# Side-chain replacements in a nanobody against MafB

The target is the bacterial protein MafB, possibly a single domain of it: MPEKTVVNQPVGLGSTGRTIPNNLNEKLAMEQALSNPAVGRSLDIPMTDSRWPASDGWVKMSQNINGIEIHYLRNTNTGAVDDFKFK

Starting nanobody, numbered sequentially along the chain: QVQLQQSGGGLVQAGGSLRLSCAASGRTSSIQTTGWFRQAPGKEREFVGGIIWFNGSTTYADSVRGRFTISRDDAKATVYLQMNSLKPEDTAVYYCATTERLTKNYPESRFDIWGQGTQVTVSS

Co-folded model of the target and the binder:
């Protein structure tokens, strides 16, 4: 895969994932992940987006809720969370 | 592309109320999070409150909690900031901003599209 040309400012489209639930199960899963993000598992995948530098403490996270895979970002220094999406 | 048009604001006495509006146009179905920010003269812009569109969940800065309320009108693609019990320290230019990300992180750098700003002045 070629490295994409980074339009380094807000692309706006959730980087790599869908953010709109397709059904009630997905809506409830996302609400659960948003409400309790600390219980997710960290993914061993490098941060490459300059909006969330690994040097600031950002890591990729996942939760699977009722078979719905949700990825997001968490800052391990501050606890902030961002970029929730379905996978 | 999304554009934000702000309205409301003005001069009000301490203890009074104002409602600010932030109307989105363009590709509004892509909006997931709207935030309100404010900047007083000589100060850094600070978070006031935000709303997640798909379920209406709101978050507020401690300085405004209990006094400000964010609501939305999905049909008009508009978010409102109801400001009650206003204090002179609430005097600032107020901005709304949006992002397509689902986020509970409200630093201004996370927001892509910004409204033009609305002056709110609270006299003592």
């Amino acid at each position: 895969m070629p490295e994409k040309t980074v339009v380094n400012q807000p692309v706006g489209l959730g980087s790599t994932g869908r953010t709109i639930p397709n059904n009630l199960n997905e809506k409830l899963a996302m609400e659960q992940a948003l409400s309790n993000p600390a219980v997710g598992r960290s993914l061993d995948i490098p941060m490459t987006d300059s909006r969330w530098p690994a040097s600031d403490g950002w890591v990729k996270m996942s939760q699977n809720i009722n078979g719905i895979e949700i990825h997001y970002l968490r800052n391990t220094n501050t606890g902030a969370v961002d970029d929730f999406k379905f996978k | 592309q999304v554009q934000l048009q702000q309205s409301g604001g003005g001069l009000v006495q301490a203890g009074g109320s104002l409602r600010l509006s932030c109307a989105a146009s363009g590709r509004t179905s892509s909006i997931q999070t709207t935030g309100w920010f404010r900047q007083a003269p000589g100060k850094e812009r600070e978070f006031v409150g935000g709303i997640i569109w798909f379920n209406g969940s709101t978050t507020y800065a401690d300085s405004v909690r209990g006094r400000f309320t964010i609501s939305r009108d999905d049909a008009k693609a508009t978010v409102y900031l109801q400001m009650n019990s206003l204090k002179p320290e609430d005097t600032a230019v107020y901005y709304c901003a949006t992002t397509e990300r689902l986020t509970k992180n409200y630093p201004e750098s996370r927001f892509d599209i910004w409204g033009q700003g609305t002056q709110v002045t609270v006299s003592s």

All structures and effects on binding are a computer model's predictions, not measurements.

## 1. Lys104→Gly

Lys104, in the binder's CDR3 loop, lies against the target's helical Leu34 and hydrogen-bonds to its backbone. With glycine, the modelled interface deteriorates sharply, and no reliable pose emerges. Glycine removes the side chain and may leave the loop too flexible.

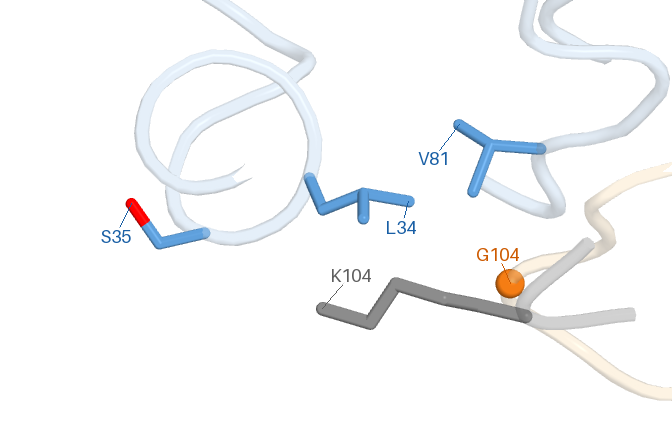
Lys104→Gly near Leu34 and Val81, with the old side chain gray, the new one orange and target residues blue. Each close-up shows one of several predicted models, with close polar atoms joined by dashes; the text goes by what most predictions agree on, which may be fewer bonds.

## 2. Leu102→His

Leu102 in CDR3 nestles among the target's Thr19, Met30 and Phe84, forming backbone hydrogen bonds with Asp83 and Phe84. The modelled interface deteriorates severely, leaving the binder without a dependable placement. A polar ring probably suits this largely hydrophobic patch poorly.

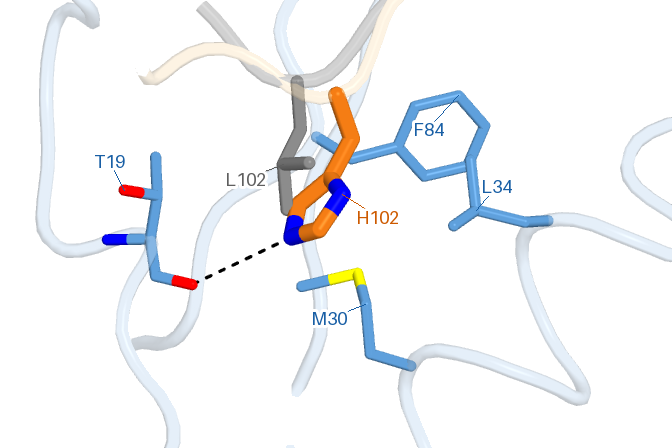
Leu102→His beside target Thr19, Met30 and Phe84.

## 3. Glu100→Pro/Asn105→Asp

In CDR3, Glu100 rests on the target's Leu13, while Asn105 contacts Ala80 and Asp82 and pairs with the Val81 backbone. The modelled interface improves, and this design becomes the parent sequence.

Pro100 only grazes target Thr19, and Asp105 still contacts Ala80 and bonds to Val81. Binder Gln32 gains a hydrogen bond to Thr19, while Thr103 loses one to Asp82. Proline may stiffen the loop, but neither replacement is tested alone.

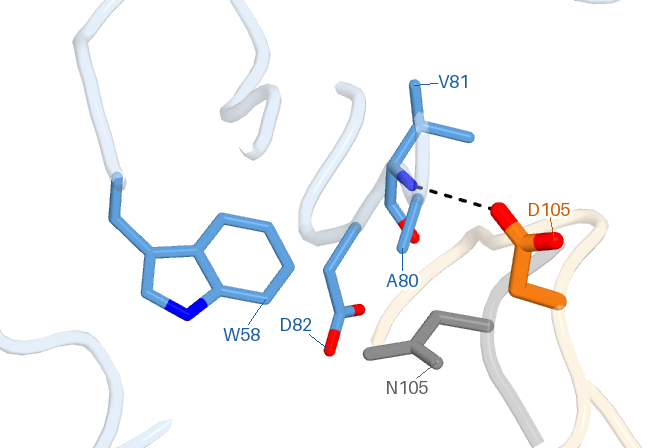
Asn105→Asp beside target Ala80, Val81 and Asp82.

## 4. Asp105→Val/Arg110→Glu

Asp105 lies along the target's Ala80–Val81 strand; Arg110, also in CDR3, touches target Trp52 and hydrogen-bonds to the Arg51 backbone. Here the modelled interface deteriorates greatly, with no trustworthy pose. Glutamate near the target's Asp82 could be repelled, although valine may contribute.

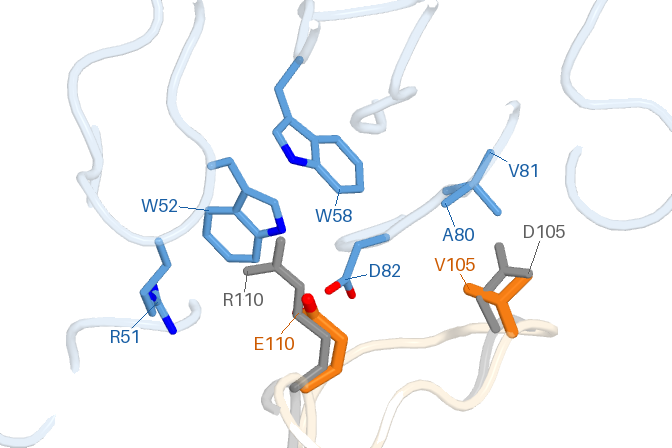
Asp105→Val/Arg110→Glu laid onto the parent's pose, near target Arg51, Trp52 and Asp82.

## 5. Ser29→Asp/Phe54→Tyr

Ser29 in CDR1 makes no stable contact, whereas Phe54 in CDR2 covers the target's Pro21 and helical Lys27, Met30, Glu31 and Leu34. The modelled interface deteriorates.

Asp29 stays unengaged. Tyr54 loses Lys27 and Glu31, and binder Asn55 loses its hydrogen bond to Glu31. The added hydroxyl may displace the ring from the helix, though aspartate could share responsibility.

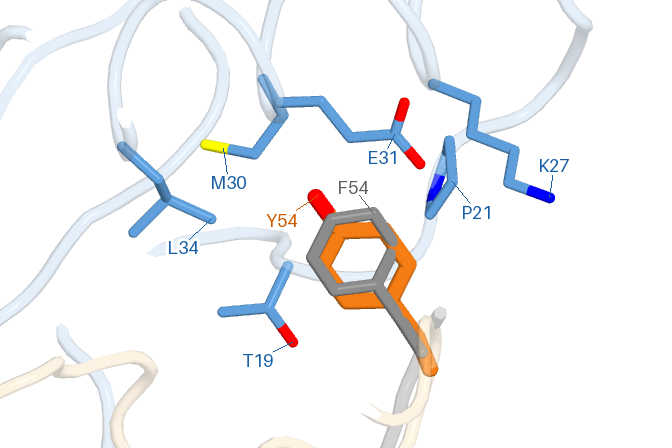
Phe54→Tyr against target Lys27, Met30, Glu31 and Leu34.

## 6. Asp105→Phe/Arg110→Ile

Hydrophobic residues replace Asp105, by the target's Ala80 and Val81, and Arg110, by Arg51 and Trp52. Relative to the parent sequence, the modelled interface deteriorates.

Phe105 contacts target Trp58, Ala80 and Asp82, and binder Thr103 and Lys104 gain hydrogen bonds to that strand. However, Ile110 merely brushes Asp82, and the binder's Asn55 no longer bonds to Glu31. Losing arginine's reach and charge plausibly outweighs the gains.

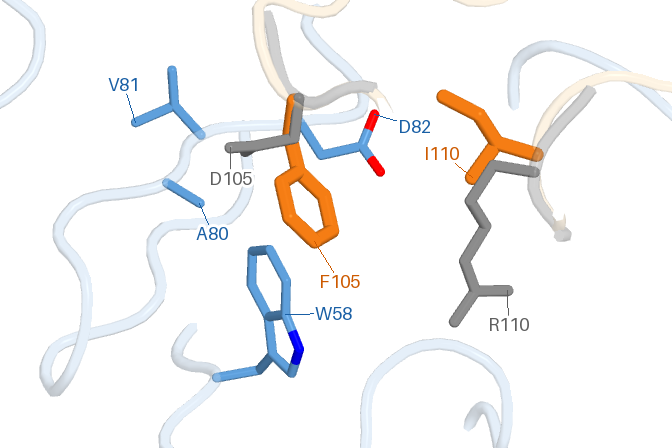
Asp105→Phe/Arg110→Ile near target Trp58, Ala80 and Asp82, with the old binder laid onto the new pose.

## 7. Arg101→Tyr

Arg101 in CDR3 forms a salt bridge with the target's Asp82 and contacts Trp52 and Asp83, despite the like-charged Arg51 nearby. Tyrosine makes the modelled interface deteriorate drastically, and the pose becomes uncertain. This acidic stretch likely needs a positive partner.

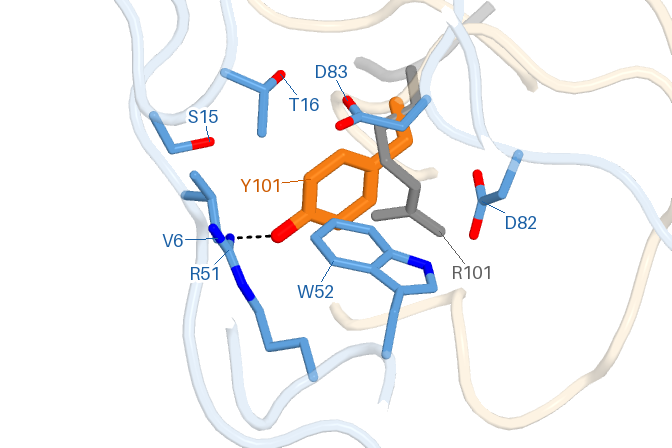
Arg101→Tyr near target Arg51, Trp52, Asp82 and Asp83.

## 8. Leu102→Ile/Lys104→Arg

Leu102 occupies the target's Thr19, Met30, Leu34 and Phe84 patch, while Lys104 touches Leu34 and Val81. Together these replacements improve the modelled interface, and both enter the parent sequence.

Ile102 preserves leucine's contacts. Arg104 keeps the hydrogen bond to the Leu34 backbone and extends to target Pro37, while binder Asn55 settles against Glu31. Conserved chemistry with a closer fit may explain the gain, which cannot be assigned to either replacement.

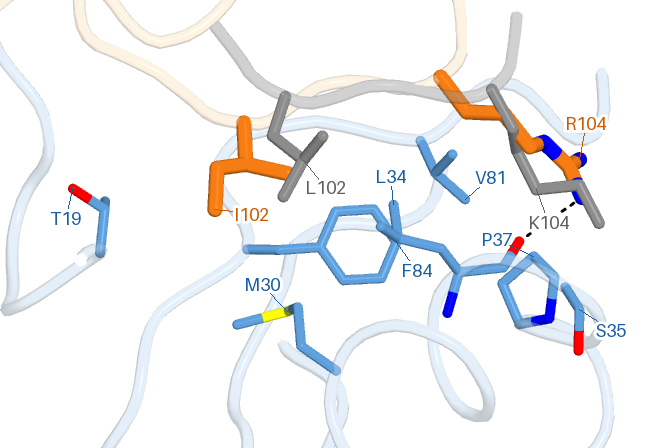
Leu102→Ile/Lys104→Arg among target Met30, Leu34, Pro37 and Phe84.

## 9. Thr103→Asp/Glu108→Tyr

In CDR3, Thr103 hydrogen-bonds to the target's Val81 backbone and lies against Asp82; Glu108 has no consistent partner. The modelled interface deteriorates steeply, and no credible pose remains. Repulsion between the new aspartate and Asp82 is a likely cause, although tyrosine's effect is not isolated.

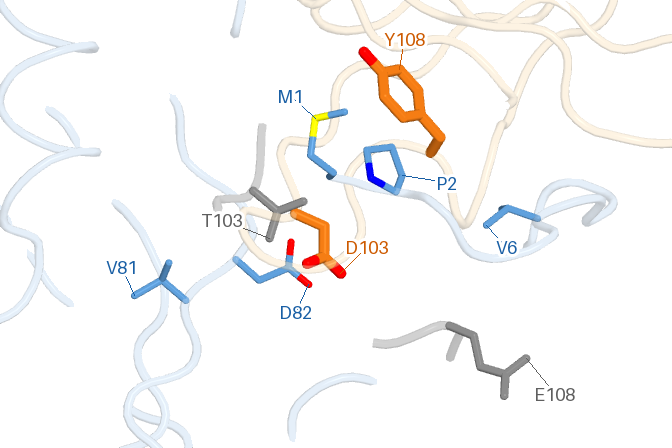
Thr103→Asp/Glu108→Tyr with target Val81 and Asp82.

## 10. Pro107→Thr

Pro107 in CDR3 has no persistent contact with MafB. With threonine, the modelled interface improves greatly, giving a new parent sequence.

Thr107 also stays clear of the target. However, binder Arg104 and Asp105 gain backbone-to-backbone hydrogen bonds with Val81, and Thr103 bonds to Asp82. Arg104 stops packing against Leu34 and Pro37, and Arg101 against Asp82, though that salt bridge survives. Removing proline's constraint probably lets the loop align with the target strand.

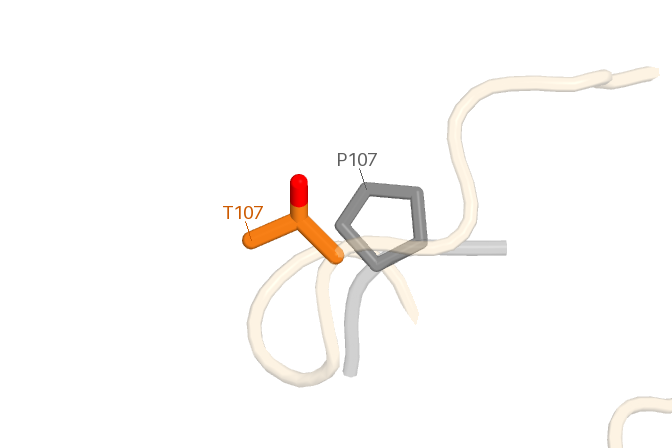
Pro107→Thr, with no target residue close enough to draw.

## 11. Pro100→Asp/Asp105→Asn

Pro100 skims the target's Leu13–Ser15 loop and Thr19. Asp105 contacts Trp58, Ala80 and the like-charged Asp82, and pairs with Val81. The modelled interface deteriorates heavily.

The pose shifts and Asp100 only grazes Thr19. Asn105 hydrogen-bonds to Asp82 but leaves Trp58 and Ala80. Binder Arg101 loses Gly14 and Ser15, and its salt bridge moves from Asp82 to Asp83. Proline's rigidity may have held the loop in register; relieving the apparent repulsion at 105 does not rescue this design.

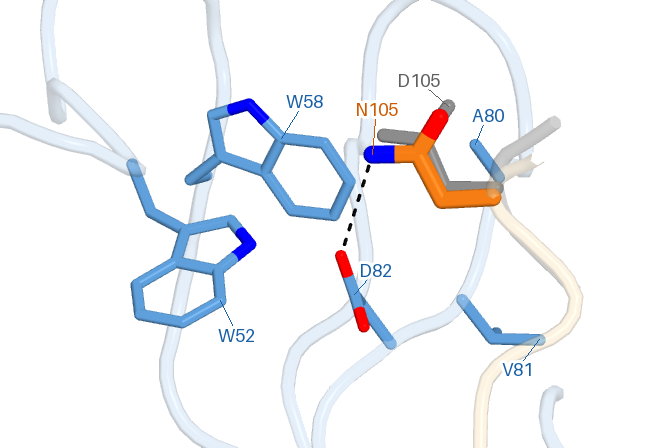
Asp105→Asn beside target Trp58, Ala80 and Asp82.

## 12. Arg104→Leu/Arg110→Val

Arg104 hydrogen-bonds to the backbones of target Leu34 and Val81. Arg110 contacts Arg51 and Trp52 and forms a salt bridge with Asp82. Without these arginines, the modelled interface deteriorates.

Leu104 rests against Leu34 and Val81, keeping only the Val81 bond, while Val110 scarcely reaches Asp82. As in design 6, a short hydrophobic residue at 110 seems a poor substitute.

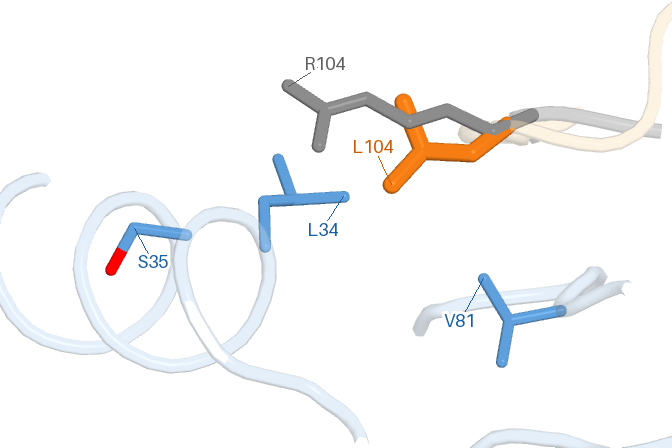
Arg104→Leu near target Leu34, Ser35 and Val81.

## 13. Asp112→Thr

Asp112 in CDR3 lightly touches the target's Asn8 and Leu13. The replacement causes the modelled interface to deteriorate. Thr112 lies against Leu13, but binder Arg110 loses its salt bridge with Asp82, suggesting that aspartate helps position that arginine.

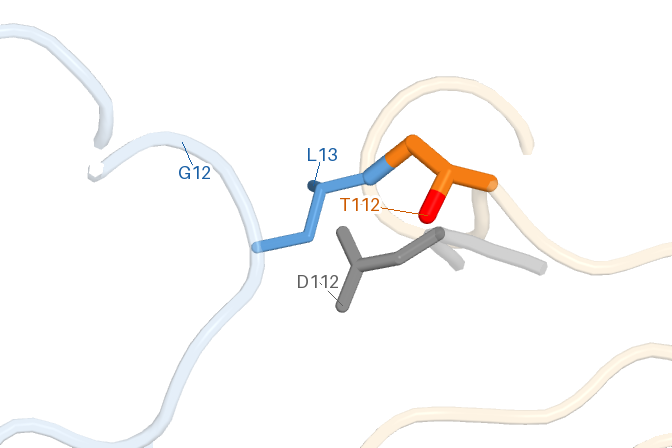
Asp112→Thr beside target Gly12 and Leu13.

## 14. Arg101→Met/Arg110→Glu

Both arginines contact the target's Trp52 and form salt bridges with Asp82. The modelled interface deteriorates profoundly, with no convincing pose. Removing both positive charges and adding a negative one presumably makes this acidic site unfavorable.

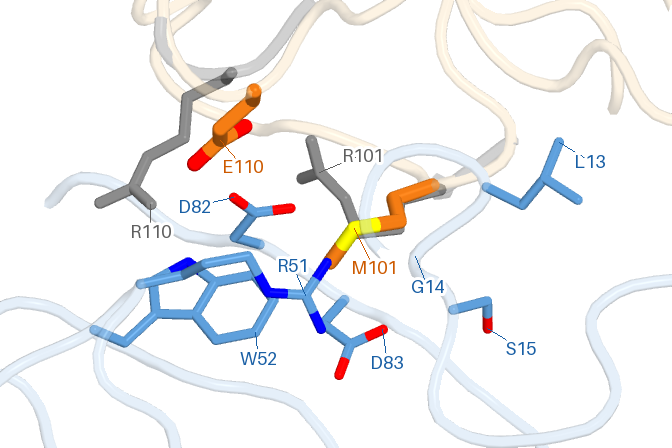
Arg101→Met/Arg110→Glu laid onto the parent's pose, near target Trp52, Asp82 and Asp83.

## 15. Arg104→Ser/Arg110→Lys

Arg104 links the target's Leu34 and Val81 backbones, and Arg110 engages Arg51, Trp52 and Asp82. The modelled interface is essentially unchanged, and the parent sequence stays.

Ser104 bonds to the Val81 backbone through both its main chain and side chain; Lys110 retains only the Arg51 bond. The binder's Ile52, Asn55 and Ile102 lose contacts with Leu34, Glu31 and Phe84, respectively. Serine's added bond and lysine's charge may compensate, so a long side chain at 104 appears dispensable.

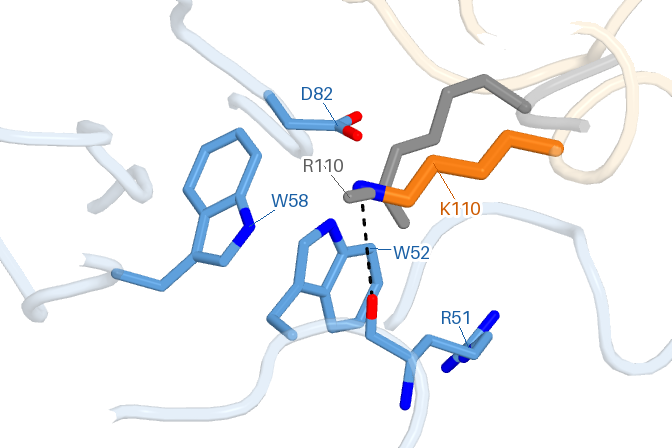
Arg110→Lys near target Arg51, Trp52 and Asp82.

## 16. Ser29→Asp/Ile102→Tyr

Ser29 brushes the target's Ile20, while Ile102 fills the patch around Met30, Leu34 and Phe84. In this design the modelled interface deteriorates.

Asp29 makes no lasting contact. Tyr102 hydrogen-bonds to the Thr19 backbone but loses Leu34 and the backbone bond to Phe84. Binder Gln32 leaves Thr19, and Arg101 leaves Ser15. The ring probably crowds the site, though aspartate may contribute.

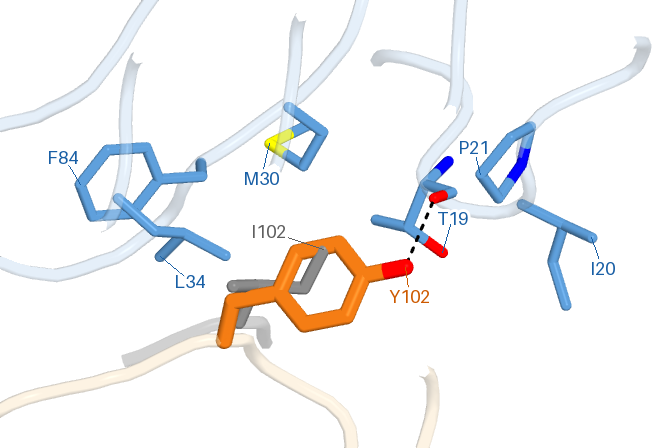
Ile102→Tyr among target Thr19, Met30, Leu34 and Phe84.

## What the predictions favor

Design 10, carrying Glu100→Pro/Leu102→Ile/Lys104→Arg/Asn105→Asp/Pro107→Thr, is the best overall, with a confidently modelled interface greatly improved over the start.

Final sequence: QVQLQQSGGGLVQAGGSLRLSCAASGRTSSIQTTGWFRQAPGKEREFVGGIIWFNGSTTYADSVRGRFTISRDDAKATVYLQMNSLKPEDTAVYYCATTPRITRDYTESRFDIWGQGTQVTVSS

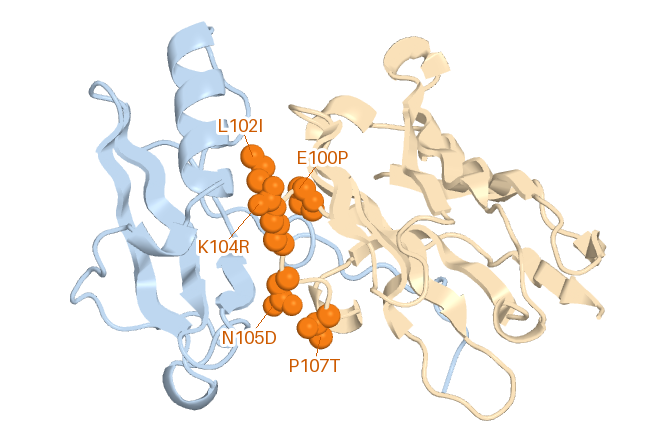
The final complex, with MafB pale blue, the nanobody pale orange and replaced side chains as orange spheres.

The predictions favor a CDR3 whose residues 102–105 hydrogen-bond along the target's Val81–Phe84 segment. Binder position 102 suits isoleucine or leucine against target Met30, Leu34 and Phe84. Arg101 and a long, positive residue at 110 complement the target's Asp82, with neutral Thr103 alongside. Position 104 accommodates arginine, lysine or, alongside Lys110, serine. Phe54 covers the target helix, while Thr107, Asp112 and possibly Pro100 appear to shape the loop. Asp105 is retained, although its own contribution is unresolved.

The predictions disfavor glycine at 104, proline at 107, polar rings at 102 and loss of the positive charge at 101. On evidence from paired replacements, they also discourage acidic residues at 103 or 110, short hydrophobic residues at 110 and tyrosine at 54.